The target is a GntR-family transcriptional regulator from Burkholderia: MQSLSFRTSHGSLSSATRSPSQWRPDFARIRGHVANAIADQIEEAIRSGLFKPGDKLPTQQAIADSLGFHLNTIYAAFKELARRGLTRAFARRGTFVLDVETV

The starting binder is a nanobody, numbered sequentially along its chain: QVQLQESGGGLVQPGGSLRLSCAASGSISSIQMNGWYRQAPGKQREQVATIFESGSTTYADSVKGRFTISRDNAKNTVYLQMNSLKPEDTAVYYCNALILLRSGRFYVSWGQGTQVTVSS

Backbone model:
Amino acid sequence: MQSLSFRTSHGSLSSATRSPSQWRPDFARIRGHVANAIADQIEEAIRSGLFKPGDKLPTQQAIADSLGFHLNTIYAAFKELARRGLTRAFARRGTFVLDVETV
Amino acid sequence: QVQLQESGGGLVQPGGSLRLSCAASGSISSIQMNGWYRQAPGKQREQVATIFESGSTTYADSVKGRFTISRDNAKNTVYLQMNSLKPEDTAVYYCNALILLRSGRFYVSWGQGTQVTVSS
């Protein structure tokens, strides 16, 4: 079992330009129903390998702040991801990407 | 349910000015936020300016001090005043609206775009 502790260090020391915690939805690509569009972009990030099984998603507050949306819209997007079987929320720990192999 | 139509694009010399308009029609009472975005050939669409229902505004760094977003609620129209235009401002400009539906869900509608060309 990998550690469940959240490593909230001040930032990545890597020279790589992207990390899962820095990912944000692209508002310029949002059209139609917002919660679904945000969920679609997170699914795209999962399928492209940016988010791997066990990765923690950015917080709902971080996404809401970056997009200027109310937190309840981001919550709806995260509920939709869970409904798709892509993520699971753990109280006080965050939302994590599931292994996309079927259960 | 909300239709948006941009107008006011065109050809202008560097240093010139243009004012873009975005007229909204349909079920417009629920608009929470309007924005202007632009897309140059081969580039991703990027935010230019946003105006919230409160009247608060935000701007991309590249246009700050040169562009102004405003809204006329009586005409259901959002404007982008563009001053001191540069060749780098050449793009298709799109407006959008964030709409709160009666269901309580949010929806984003986009216009078709208007071309702005800045060349000597």

The site comprises target residues F27 to V34, which run from a helix through a loop into another helix, together with F69, H70 and T73. Binder CDR3 lies along the loop, with backbone hydrogen bonds from F106 to target V34 and from V108 to target G32. Framework residues Y37, R45 and W110 gather around target A28. All structures and changes in binding described here are computed, not measured. Each design is built on, and compared with, the best so far, called the incumbent.

Applied to the starting binder, R105->E and Y107->V in CDR3 are predicted to be detrimental to binding. Position 105 still touches target H33, and position 107 target G32 and H33. Charge reversal or the loss of a broad ring may be responsible, but the contacts do not distinguish them.

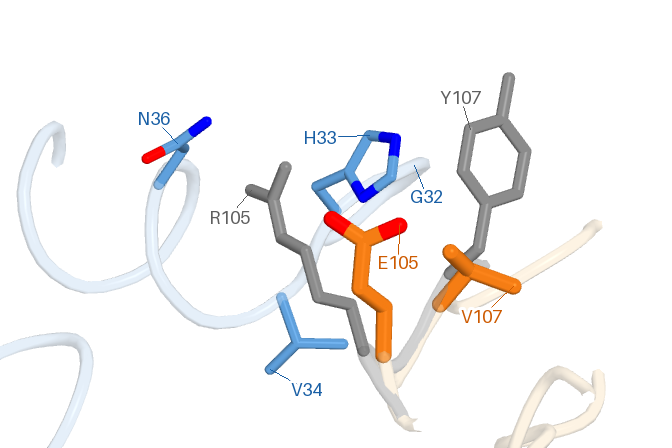
R105->E and Y107->V beside target G32, H33 and V34, with old side chains gray, new ones orange and target residues blue. These views use one predicted model apiece and draw its polar contacts as dashes; the text goes by what most predictions agree on, which may be fewer bonds.

The Y107->T, V108->Y form is predicted to grip the target far less tightly, and no reliable pose emerges. V108 normally sits against target F27, I30 and R31, where a rigid tyrosine may not fit, while threonine offers target H33 less surface than a ring.

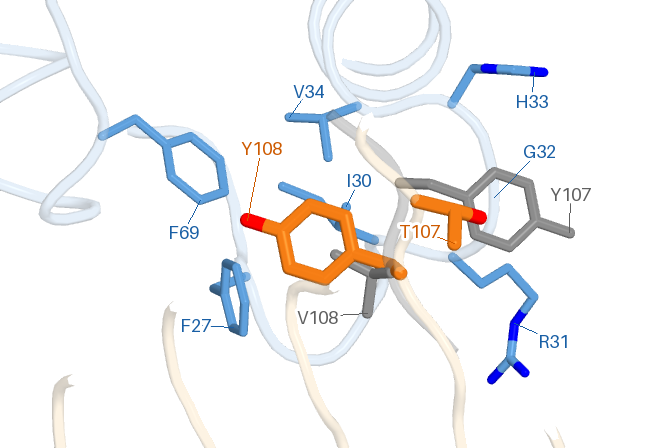
Y107->T and V108->Y laid onto the earlier pose, near target F27, I30 and H33.

If the binder takes on F106->L and V108->M, its engagement will likely be enhanced. Both backbone hydrogen bonds survive a shift in pose. L106 keeps target V34 but releases H70 and T73, while M108 keeps target F27 and I30 but releases R31; binder F52 gains target F6. Flexible, nonpolar side chains may seat the loop better, though neither mutation can be credited alone. This design becomes the incumbent.

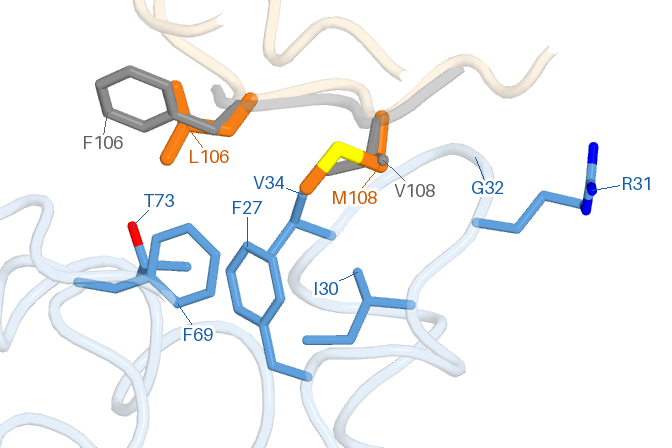
F106->L and V108->M near target F27, I30 and V34, with the old binder laid onto the new pose.

Against this incumbent, R105->L with M108->T likely loses on binding by a wide margin, and the binder cannot be placed with confidence. Leucine cannot make the hydrogen bond that R105 now forms with target H33, and threonine brings a short, polar side chain to nonpolar target F27 and I30.

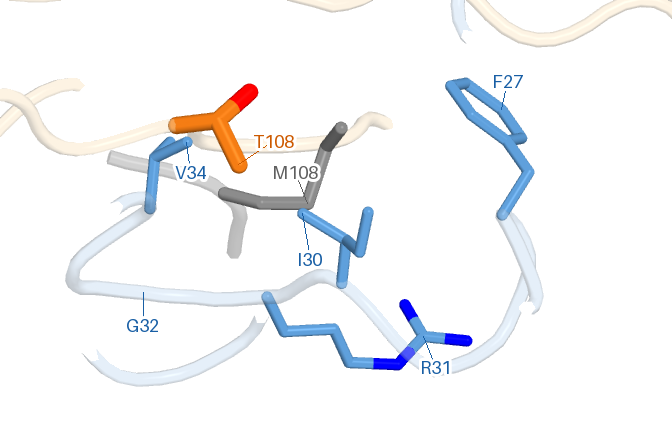
M108->T with target F27, I30, R31, G32 and V34.

In this binder, the CDR3 mutations L98->I and M108->P sharply reduce predicted binding, leaving the pose uncertain. Proline lacks a backbone NH and constrains the chain, which plausibly disrupts pairing with target G32. Isoleucine also reshapes the side chain that meets target L4 and F69.

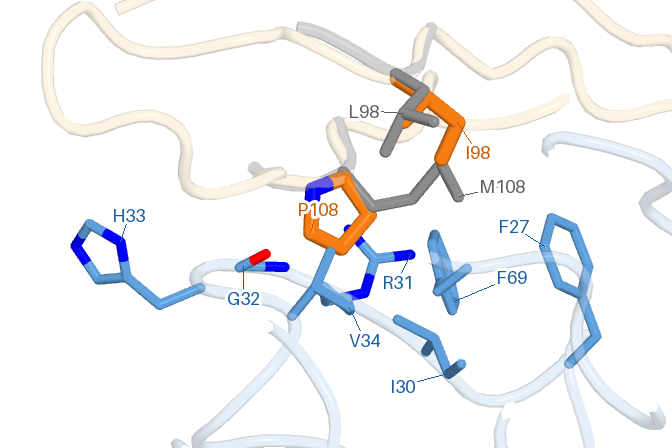
L98->I and M108->P laid onto the earlier pose, near target F27, G32 and F69.

The variant carrying L101->Y and R105->N in CDR3 is expected to associate far less readily than the incumbent. The pose shifts, and Y101 loses the leucine's marginal contact with target H33. N105 still touches and hydrogen-bonds to that histidine, so these contacts hardly explain the size of the loss.

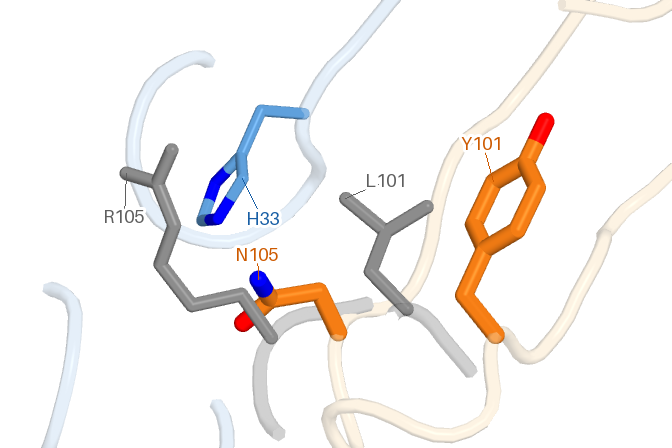
L101->Y and R105->N with target H33.

Applied together, L101->Y and L106->D are predicted to be strongly detrimental. Y101 again finds no stable partner. D106 keeps its backbone bond to target V34 and gains a hydrogen bond to target T73, but the pose moves, and binder F52 and R105 lose their packing against target F6 and H33, respectively. A charge beside a valine may be costly, although Y101 could account for both this loss and the previous one.

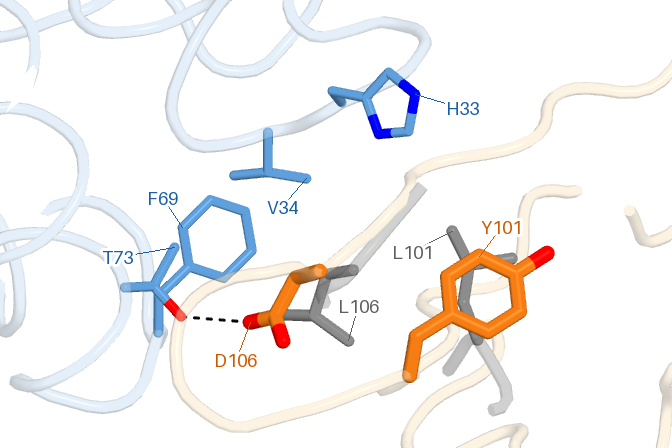
L101->Y and L106->D with target H33, V34, F69 and T73.

The R105->K, Y107->K form is modelled as gripping far less tightly, with no dependable pose. Lysine preserves the charge at 105, but replaces both the flat guanidinium group and the aromatic ring that flank target H33. Positive charge alone seems insufficient here.

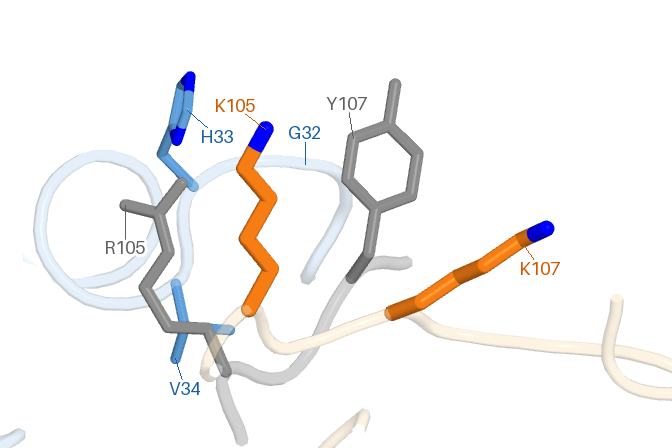
R105->K and Y107->K with target G32, H33 and V34.

With L98->F and Y107->S, engagement will likely be severely impaired, and the binder's position is unresolved. Phenylalanine may crowd target F69, while serine is probably too small to cover target G32 and H33.

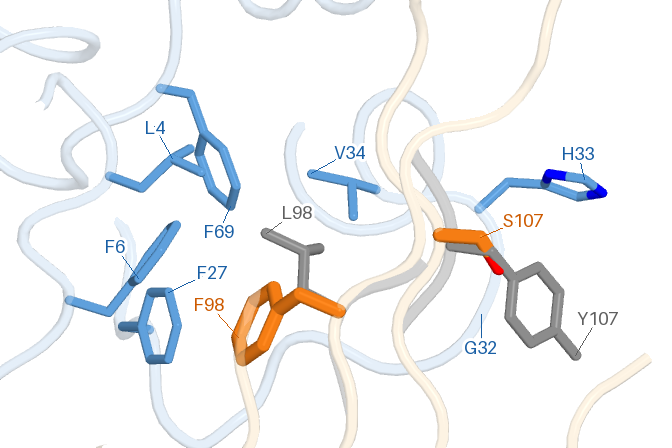
L98->F and Y107->S laid onto the earlier pose, near target G32, H33 and F69.

Against the incumbent, F52->G in CDR2 with Y107->F likely wins on binding. Glycine gives up the contacts with target L4, S5 and F6, while F107 still covers target G32 and H33, suggesting that the hydroxyl is dispensable. In the shifted pose, binder R105 hydrogen-bonds to target N36 and binder L106 reaches target T73. Either mutation could drive the gain, and both are carried forward.

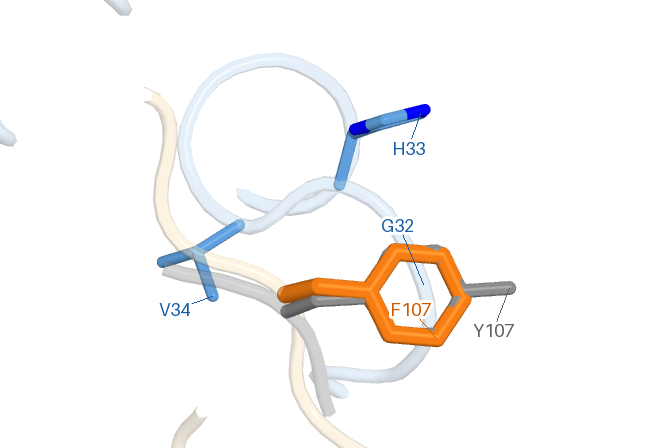
Y107->F with target G32, H33 and V34.

In this binder, T58->I in CDR2 with L106->Y reduces predicted binding. The pose shifts and position 58 loses a faint contact with target M1. Y106 stays paired with target V34 but no longer reaches T73, so the larger ring may suit this space less well than leucine.

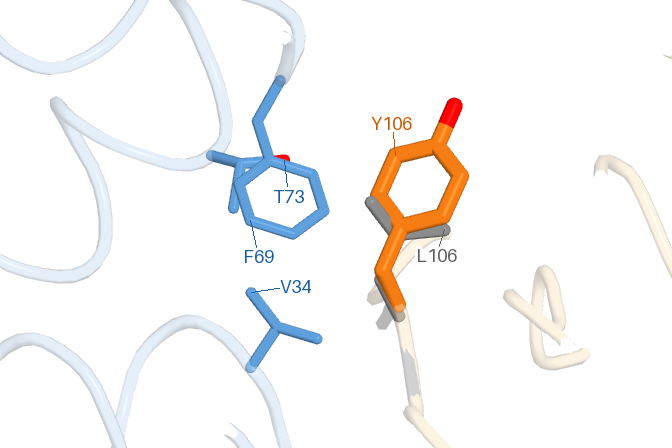
L106->Y with target V34, F69 and T73.

The variant combining G52->F with N96->F and L98->A in CDR3 is expected to associate more readily. Where N96 only grazes target F27, F96 rests against it, while A98 largely withdraws from target F69. The pose shifts: restored F52 meets target G68, binder M33 gains target F27 and G68, and binder Q32 gains target H70, although the contacts with target N36 and T73 go. Enlarging one side chain while trimming its neighbour may improve the fit around target F27. All three mutations enter the incumbent.

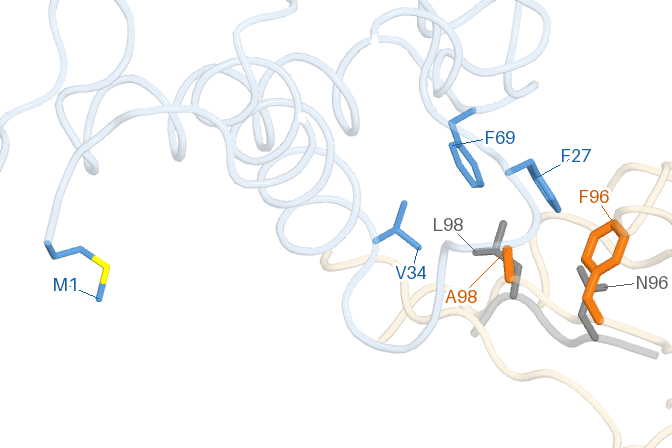
N96->F and L98->A with target M1, F27, V34 and F69.

Applied to this incumbent, F52->Y and F96->K are predicted to be very detrimental. The two positions still touch target G68 and F27, respectively, though binder Y37 loses target A28. The likelier cost is placing a charged lysine against a nonpolar ring, but the added hydroxyl may contribute.

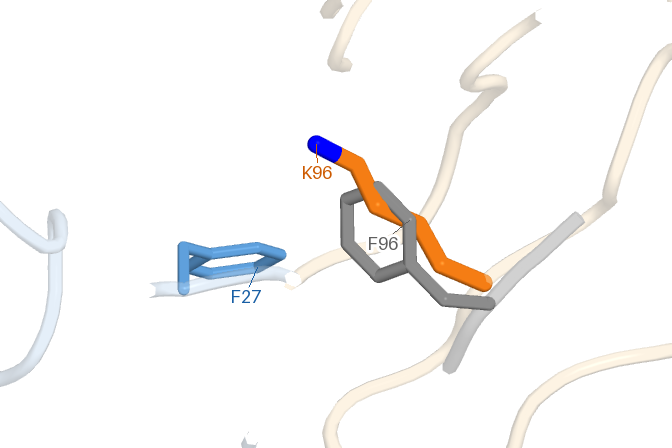
F96->K with target F27.

The F96->D, R105->L, L106->F form is predicted to hold the target far less tightly and yields no trustworthy pose. Aspartate brings charge to target F27, leucine removes the arginine beside target H33, and phenylalanine adds bulk near target V34 and F69. The starting binder accommodates F106, making the other two mutations the stronger suspects.

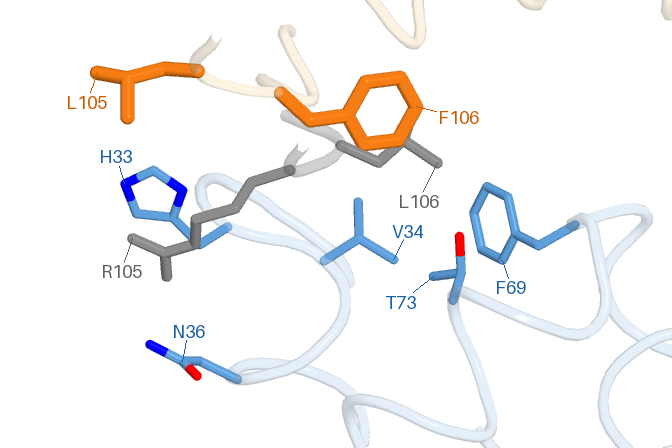
R105->L and L106->F laid onto the earlier pose, near target H33, V34 and F69.

If the binder takes on F52->M and R105->Y, engagement will likely be greatly impaired, and no convincing pose is found. The ring against target G68 and the arginine against target H33 both disappear. Since an earlier incumbent tolerates glycine at 52, suspicion leans toward position 105.

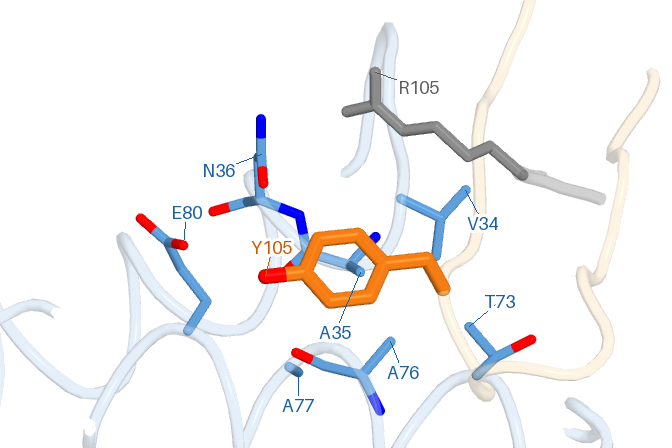
R105->Y laid onto the earlier pose, near target V34, N36 and T73.

Against the incumbent, the reversions F96->N and F107->Y likely lose heavily on binding. Y107 retains target G32 and H33, but N96 only brushes target F27, and binder Q32 and Y37 lose target H70 and A28, respectively. With alanine at 98, the ring at 96 may be needed to fill the space beside target F27.

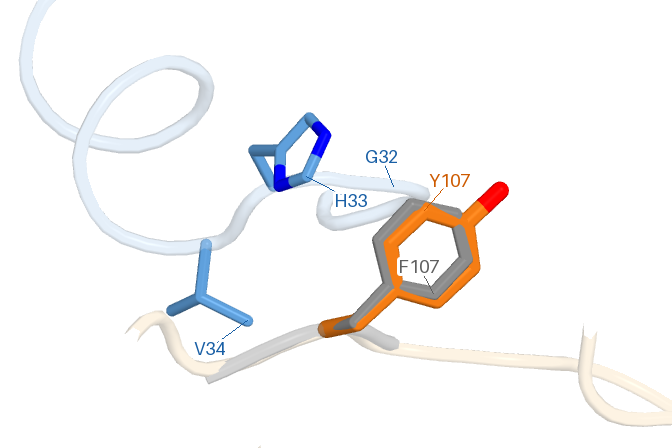
F107->Y with target G32, H33 and V34.

In this binder, M33->Y in CDR1 with R105->L greatly reduces predicted binding and leaves the placement in doubt. M33 fits among target F27, G68 and F69, where a rigid ring may clash. However, L105 appears in other designs that lose their pose, so the tyrosine cannot be singled out.

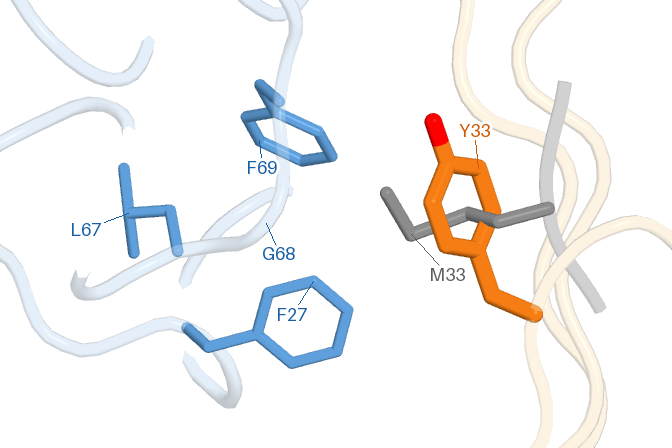
M33->Y with target F27, L67, G68 and F69.

The F96->V, L106->W variant is expected to associate far less readily, without a credible pose. Valine is nonpolar but may be too short for target F27, and tryptophan may overfill the leucine's place against target V34 and F69.

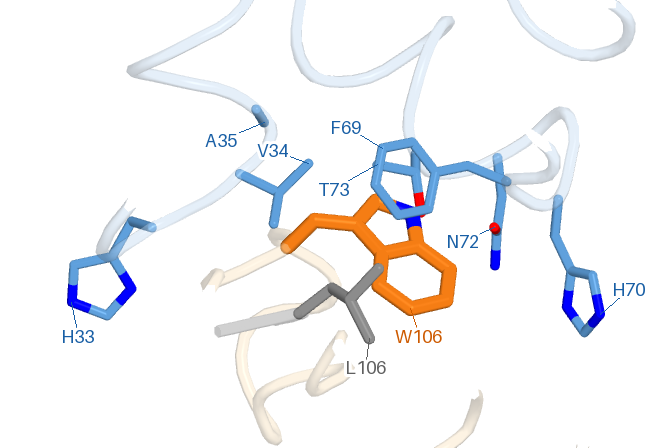
L106->W laid onto the earlier pose, near target V34, F69 and T73.

The best design overall is therefore the incumbent formed by G52->F, N96->F and L98->A. It differs from the start by N96->F, L98->A, F106->L, Y107->F and V108->M, and is predicted to bind far better, through a confidently modelled interface.

Its sequence is: QVQLQESGGGLVQPGGSLRLSCAASGSISSIQMNGWYRQAPGKQREQVATIFESGSTTYADSVKGRFTISRDNAKNTVYLQMNSLKPEDTAVYYCFAAILLRSGRLFMSWGQGTQVTVSS

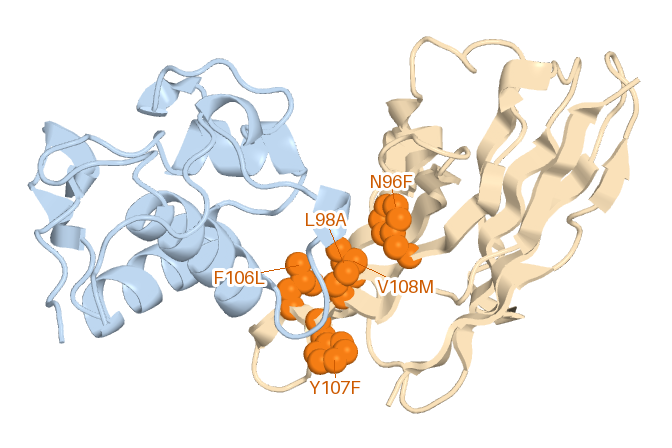
The final complex, with the target pale blue, the binder pale orange and side chains that differ from the start as orange spheres.

For this target, the predictions favor a CDR3 that pairs its backbone with target G32 and V34 through positions 108 and 106, backed by nonpolar packing around target F27 and F69. That packing comes from binder M33, a phenylalanine at 96 accompanied by a small residue at 98, and a flexible methionine at 108, with framework Y37 and W110 covering target F27 and A28. They also favor leucine at 106 against target V34, phenylalanine at 107 over target G32 and H33, and arginine at 105, whose every tested replacement belongs to a losing design. They disfavor charged or small residues at 96, non-aromatic residues at 107, proline, threonine or tyrosine at 108, tyrosine at 101, and aspartate or bulky rings at 106. Because the mutations always come in groups, each of these preferences remains an inference from combinations.